Changes to a minibinder against putative thioredoxin-2

The target was putative thioredoxin-2 from Pseudomonadota.

Target sequence: MSSRSAVPPTVPEPDAPTSDNVWVICLCAQWCHQCRDLQPAFSMLRLQQPDVRWVWVDIEDHSEMVEALDIETFPTYMVVADDEVKVLAPGPTNTDVLNHFARMHASSRSGQGLNNPPLWAVFQAIRSWAQGT

Starting binder sequence: PFPFLSARSRRRADREIRRFLRQEGRDGGLEVAERLLELLRRYGLIRTEAEVEAVRRAHERGDAYQYAYRLARRAAAQ

Here is the predicted structure of the unmutated complex.
Amino acid sequence: MSSRSAVPPTVPEPDAPTSDNVWVICLCAQWCHQCRDLQPAFSMLRLQQPDVRWVWVDIEDHSEMVEALDIETFPTYMVVADDEVKVLAPGPTNTDVLNHFARMHASSRSGQGLNNPPLWAVFQAIRSWAQGT
Amino acid sequence: PFPFLSARSRRRADREIRRFLRQEGRDGGLEVAERLLELLRRYGLIRTEAEVEAVRRAHERGDAYQYAYRLARRAAAQ
């Protein structure tokens, strides 16, 4: 078996990822059992796909950020790419399906998304909050 | 729509249902579901036996809290 004593040091990974990639924001509530069941698997997506900003927002804990949104169903997802909110809609609770859902919406062409200044402001608030934590 | 509720009553219903969900909504037991039904009826968000049965079916599917949230939000938005 070869000795490893002469192996050069590995180059350290960068300390911070870029902040302008795709965002997938899950809007959920603690009283929703589908949300509770989803949350551990959603957390694993953050580890598995670090080039996507997977963000979990509890709408009761962060009501001031999302109060302008008229959300009736959970989980609801906001997908942001190319400086545009691509979708705000109920979505899947299976993470393989969720990954497909997110990829499909993130690759939508510009100008087909939600061009809504109040909605963009909500995203900016969520982004600012997520970057400070 | 909720034609028998004033705007003030609709806002109160929304506030009180959401309070209930924050306080009790982690417990999925039948007793909590029956208390939710009673609250929905008290605030006028459900009135008929068909509407009561819809909430009970939602409970059997594990969706009663989300169903109640939807009713409250629709009342507030009316």

All structures and effects described here came from computation, and none was measured in an experiment.

The first variant changed G to K at position 62, in a binder loop, and was predicted to bind better than the starting design. The glycine had only grazed the target's H33, whereas the lysine lay against it. Lysine has a long hydrocarbon stem that can cover the face of a ring, so the gain probably came from filling space that glycine left empty. This became the working design.

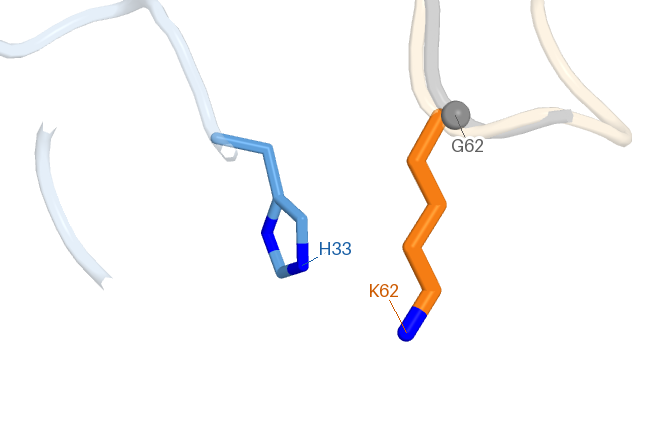
G to K at binder position 62 beside target H33, with the old residue in gray, the new side chain in orange and the target in blue. Each close-up shows one of several predicted models, with close polar atoms joined by dashes; a bond that most other predictions lack is treated as absent in the text.

Changing P to Q at position 1 and Q to A at position 66 gave a variant predicted to bind far worse, with no reliable placement on the target. The binder's P1 had made no lasting contact, but its Q66, in helix 4, had rested on target T73 and F74 and hydrogen bonded to the F74 backbone. An alanine side chain cannot make that bond, which makes position 66 the likelier cause, although neither change was tested alone. Both were dropped.

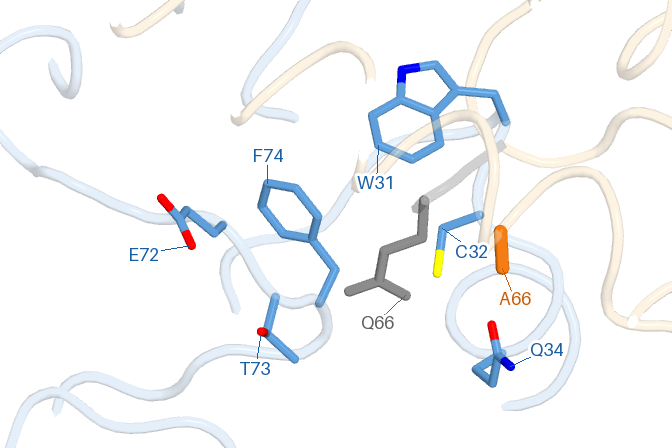
Q to A at binder position 66, overlaid on the earlier pose, with target W31, C32, Q34 and E72 to F74.

With G to M at position 25 alone, the binder was predicted to bind far worse. This loop glycine had sat at the very edge of contact with target Q30, W31 and R36, and the methionine version had no dependable binding mode. The loop may have lacked room for a long side chain, or needed a backbone shape that glycine adopts easily.

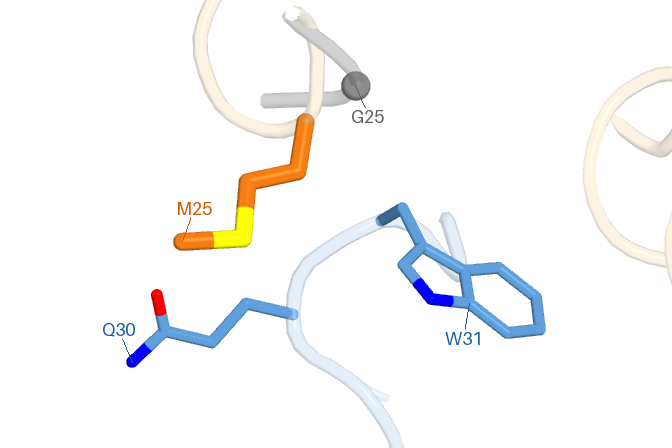
G to M at binder position 25, near target Q30 and W31.

The next variant combined R to M at position 22, R to E at position 26 and Y to N at position 69, and it was predicted to bind worse. In binder helix 1, M22 leaned on target E60, which the arginine had only brushed. The loop residue E26 traded a hydrogen bond with target Q30 for a salt bridge with target R36. In helix 4, N69 kept touching target W31 and bonded to the backbone of I71 and E72, but lost the tyrosine's packing against I59 and F74. Binder Q66 and R73 also picked up contacts. One reading is that the added polar bonds could not repay the loss of an aromatic ring on a hydrophobic patch, though the changes were not separated.

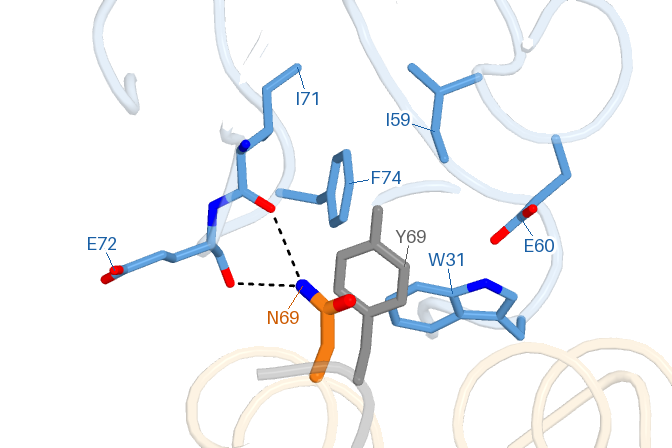
Y to N at binder position 69, among target W31, I59, E60, I71, E72 and F74.

G to S at position 29, Y to S at position 65 and R to K at position 73 were together predicted to bind better. Binder loop position 29 had no steady contact before or after, and S65 in helix 4 still touched target W31, as the tyrosine had. The clearest difference was further along that helix: R73 had held no stable contact, while K73 hydrogen bonded to the backbone of target L69 and lay along D70 and I71. Binder Q66 also gained contact with target W31. The lysine plausibly fitted this acidic target loop well, but the credit belongs to the set, and all three changes entered the working design.

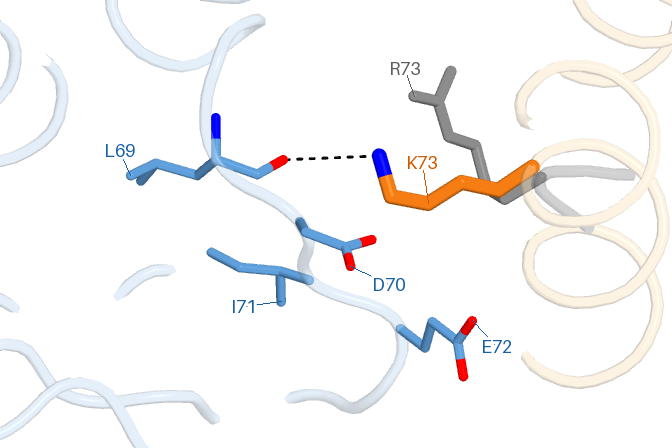
R to K at binder position 73, with target L69, D70, I71 and E72.

A single change of R to N at position 70, in helix 4, was predicted to bind worse. The asparagine stayed against target E72 and even added a hydrogen bond to its backbone. However, binder Q66 moved its own bond from the backbone of target F74 to that of E72 and let go of T73, while binder K73 lost target I71. The new bond seems to have cost the neighbors their positions, and a positive charge beside a glutamate was gone too.

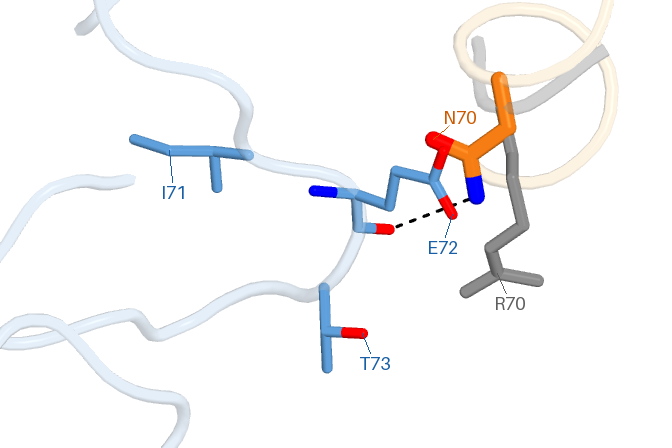
R to N at binder position 70, with target I71, E72 and T73.

When K to G at position 62 was paired with Q to E at position 66, the result was predicted to bind worse. The restored glycine gave up most of the contact with target H33. Binder E66 touched target W31 and C32, but no longer T73 or F74. Charged glutamate has nearly the shape of glutamine without its hydrogen bond donor, which may explain the lost bond to the F74 backbone. Either change could have contributed.

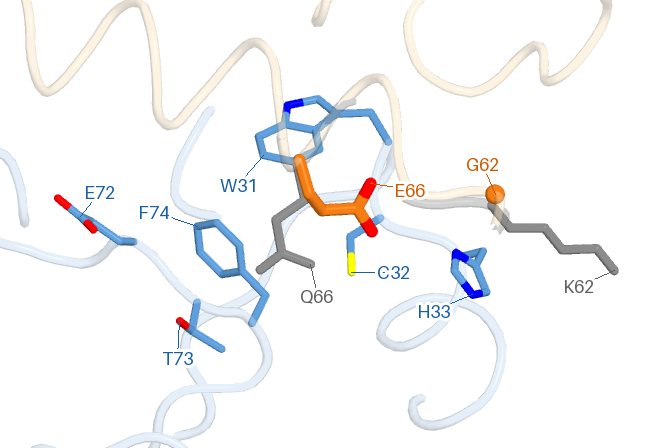
K to G at binder position 62 and Q to E at position 66, with target W31 to H33 and E72 to F74.

A variant carrying L to Y at position 21, G to W at position 25 and R to N at position 70 was predicted to bind far worse and could not be placed with any certainty. Binder L21, in helix 1, had sat against target W31 with binder G25 close by, and binder R70 had met target E72. The asparagine alone had done less harm, so the bulky rings probably added to the damage, perhaps by crowding W31.

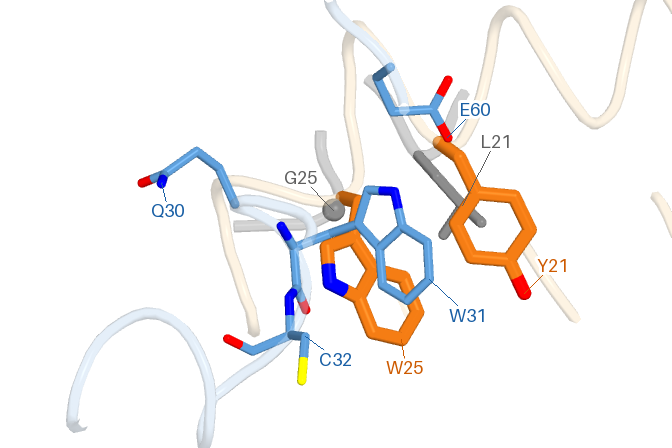
L to Y at binder position 21 and G to W at position 25, overlaid on the earlier pose, with target Q30, W31, C32 and E60.

R to E at position 70 with K to E at position 73 was also predicted to bind far worse. The original residues had lain along the target's L69 to E72 stretch, which includes the acidic D70 and E72. No convincing complex formed after the changes, and repulsion between the new glutamates and those acids is a reasonable explanation.

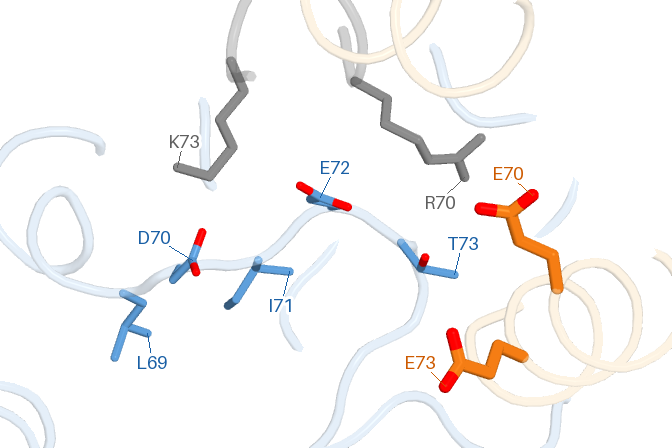
R to E at binder position 70 and K to E at position 73, overlaid on the earlier pose, with target L69 to T73.

Next came L to V at position 21 and R to Y at position 70, a pair predicted to bind far worse. There was no trustworthy structure from which to read new contacts. Valine is shorter than leucine and less comfortable in a helix, so it may have supported target W31 poorly, while tyrosine put a rigid, neutral ring where a flexible cation had met target E72.

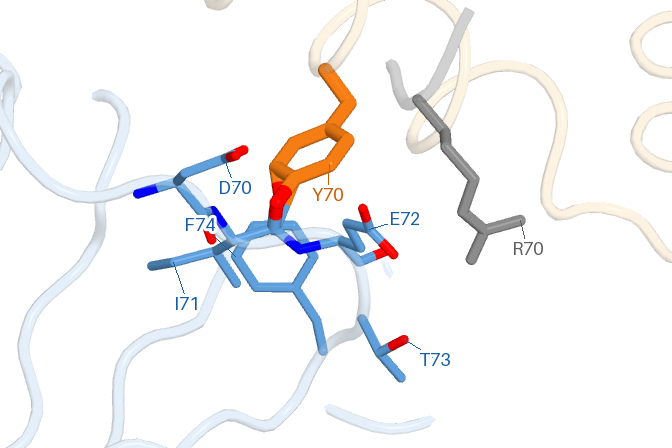
R to Y at binder position 70, with target D70 to F74.

Combining R to L at position 26 with R to Y at position 70 likewise left the binder predicted to bind far worse, without a settled position. Binder R26 had touched target Q30, and binder R70 had touched target E72. The shared tyrosine was a natural suspect in this variant and the previous one, but it had a companion change each time.

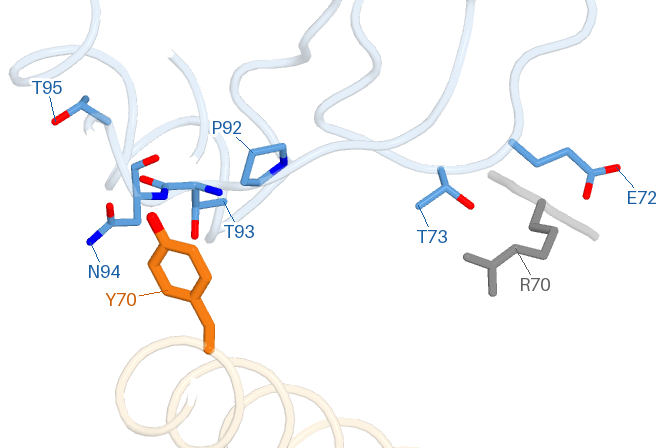
R to Y at binder position 70, overlaid on the earlier pose, with target E72, T73 and P92 to T95.

After Y to R at position 69 and R to H at position 74, both in helix 4, the variant was predicted to bind far worse and its placement became uncertain. Binder Y69 had covered target W31, I59 and F74, and binder R74 had formed a salt bridge with target E72. The pair would put a charge on a hydrophobic patch and largely remove one from beside an acid, and both effects could have hurt.

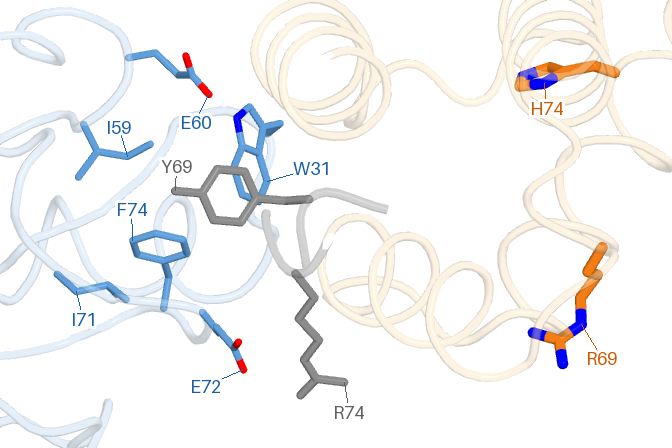
Y to R at binder position 69 and R to H at position 74, overlaid on the earlier pose, with target W31, I59, E60, I71, E72 and F74.

Q to F at position 66 plus Y to M at position 69 produced another variant predicted to bind far worse, again without a credible complex. Hydrophobic character alone was evidently not enough near target W31 and F74. Phenylalanine cannot reproduce the glutamine's bond to the target backbone, and methionine lacks the tyrosine's broad, flat face, so either loss may have mattered.

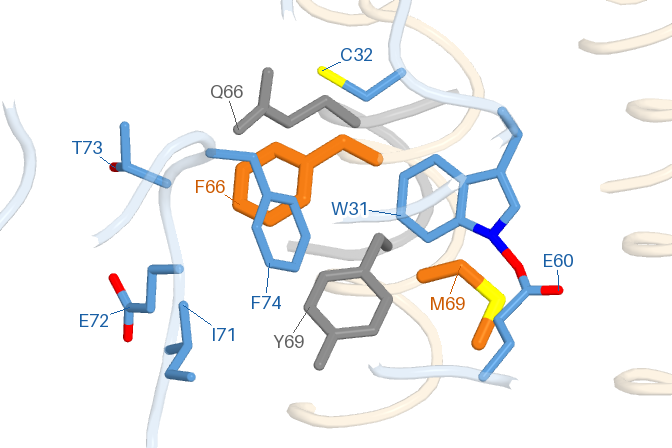
Q to F at binder position 66 and Y to M at position 69, with target W31, C32, E60 and I71 to F74.

The combination of L to I at position 21, S to A at position 65 and Y to E at position 69 was predicted to bind far worse. All three original residues had contacted target W31, and the variant found no well-defined way to sit on the target. The first two changes were chemically mild, so suspicion falls mainly on the glutamate, whose charge would be costly to bury against target W31, I59 and F74.

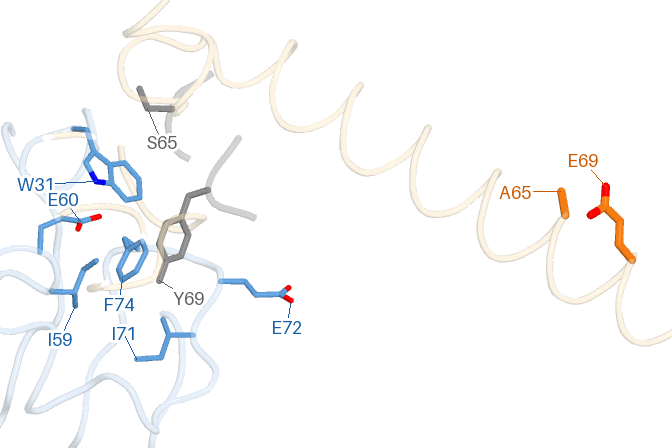
S to A at binder position 65 and Y to E at position 69, overlaid on the earlier pose, with target W31, I59, E60, I71, E72 and F74.

With K to I at position 62 and K to R at position 73, the binder was predicted to bind far worse and lost its defined placement. The lysines had engaged target H33 and the target's L69 to I71 stretch, respectively. Those contacts do not explain the size of the drop, since earlier designs had docked with arginine at position 73. The branched isoleucine might have disturbed its loop, but it was not tested alone.

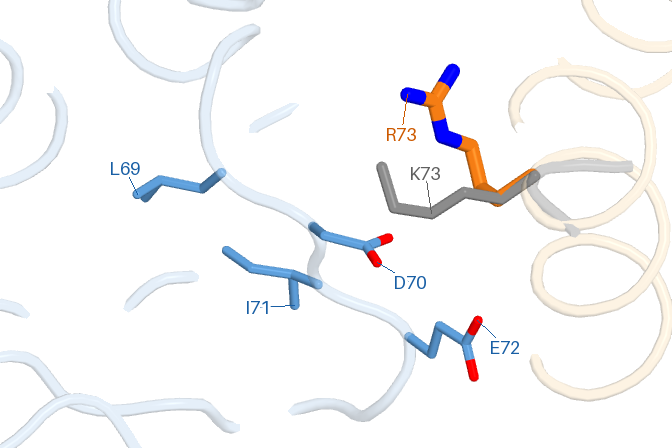
K to R at binder position 73, with target L69 to E72.

On its own, R to M at position 74 gave a design predicted to bind worse. The arginine had lain against target E72 and formed a salt bridge with it, whereas methionine made no persistent contact. Because methionine is also long and flexible, the comparison suggests that charge was what held this side chain to the target.

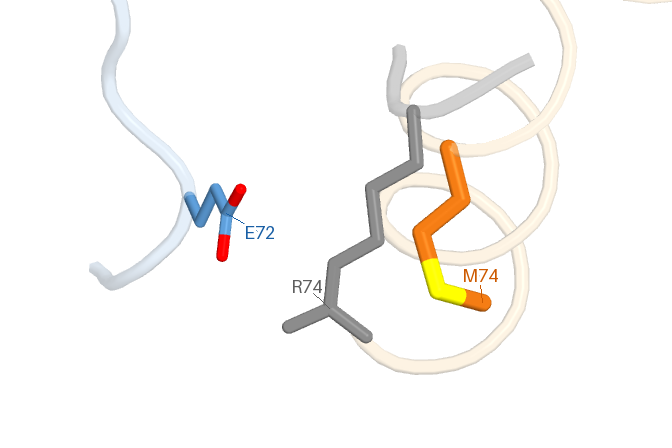
R to M at binder position 74, beside target E72.

A variant with R to M at position 18, Q to G at position 66 and Y to N at position 69 was predicted to bind far worse, and no reliable arrangement emerged. It removed the side chains behind the helix 1 salt bridge to target E60, the bond to the target F74 backbone and the ring packing on the hydrophobic patch. Glycine may also have loosened helix 4. An earlier variant with N69 had still docked, so that change was probably not the whole cause.

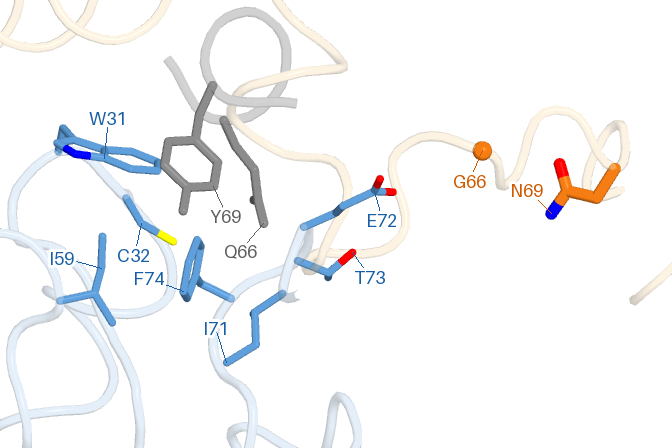
Q to G at binder position 66 and Y to N at position 69, overlaid on the earlier pose, with target W31, C32, I59 and I71 to F74.

R to L at position 18, R to L at position 26 and R to G at position 74 were jointly predicted to bind far worse, leaving the binding mode unresolved. Binder R18 and R74 had paired with target E60 and E72, and binder R26 had rested on target Q30. Losing these salt bridges together plausibly explains a larger drop than replacing R74 alone had caused.

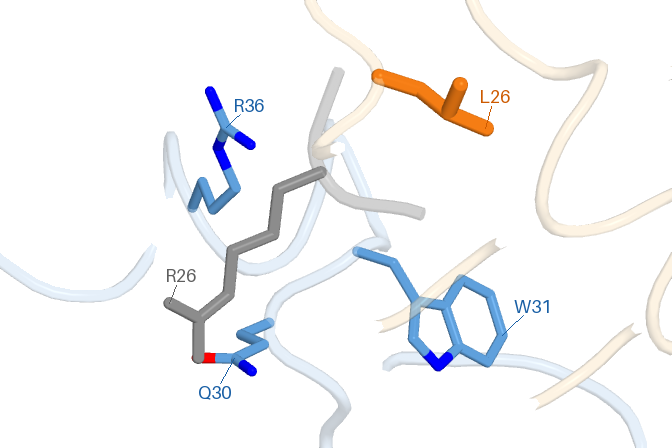
R to L at binder position 26, with target Q30, W31 and R36.

Changing G to E at position 28 and E to A at position 38 gave a variant predicted to bind better. The loop glycine had made no steady contact, but E28 hydrogen bonded to target H33 and formed a salt bridge with target R36. Position 38, in binder helix 2, stayed out of the interface either way. An acid meeting this basic spot is the likelier source of the gain, though an indirect effect of the alanine cannot be excluded. Both changes were kept.

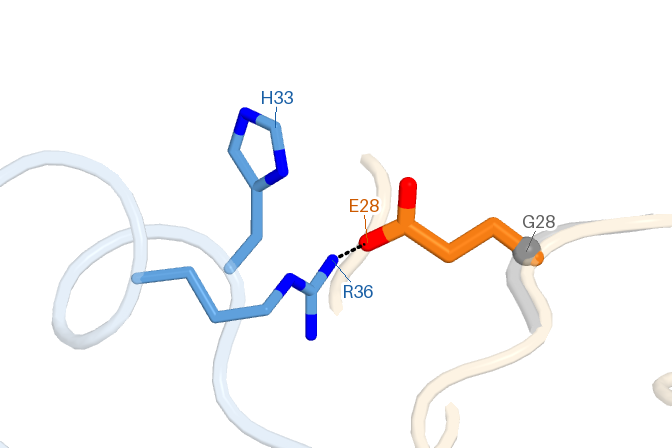
G to E at binder position 28, with target H33 and R36.

That variant was the best overall, with a confidently modelled interface, and it was predicted to bind far better than the starting design. Its retained changes gave the binder E28, S29, A38, K62, S65 and K73.

Final binder sequence: PFPFLSARSRRRADREIRRFLRQEGRDESLEVAERLLALLRRYGLIRTEAEVEAVRRAHERKDASQYAYRLAKRAAAQ

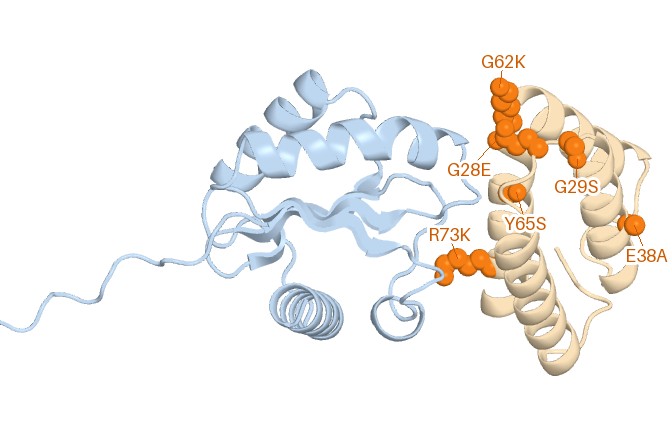
The whole final complex, with the target in pale blue, the binder in pale orange and the side chains that differ from the start as orange spheres.

The predictions favored a binder that surrounded target W31 with L21, S65, Q66 and Y69. Position 69 appeared to need an aromatic ring reaching target I59 and F74, and position 66 an amide able to bond to the target F74 backbone. Leucine suited position 21, and a small serine was enough at 65. These preferences were inferred from variants with several changes at once.

Around that center, the predictions favored matching charges: binder R18 and R22 at target E60, binder R70, K73 and R74 along the target loop containing D70 and E72, and binder E28 at target H33 and R36, with binder K62 also covering H33. They argued against bulk at binder position 25, acids at 70 and 73, charged residues at 69, and removal of the arginines facing target acids. Extra hydrogen bonds were not favored when they came at the expense of existing contacts with target F74.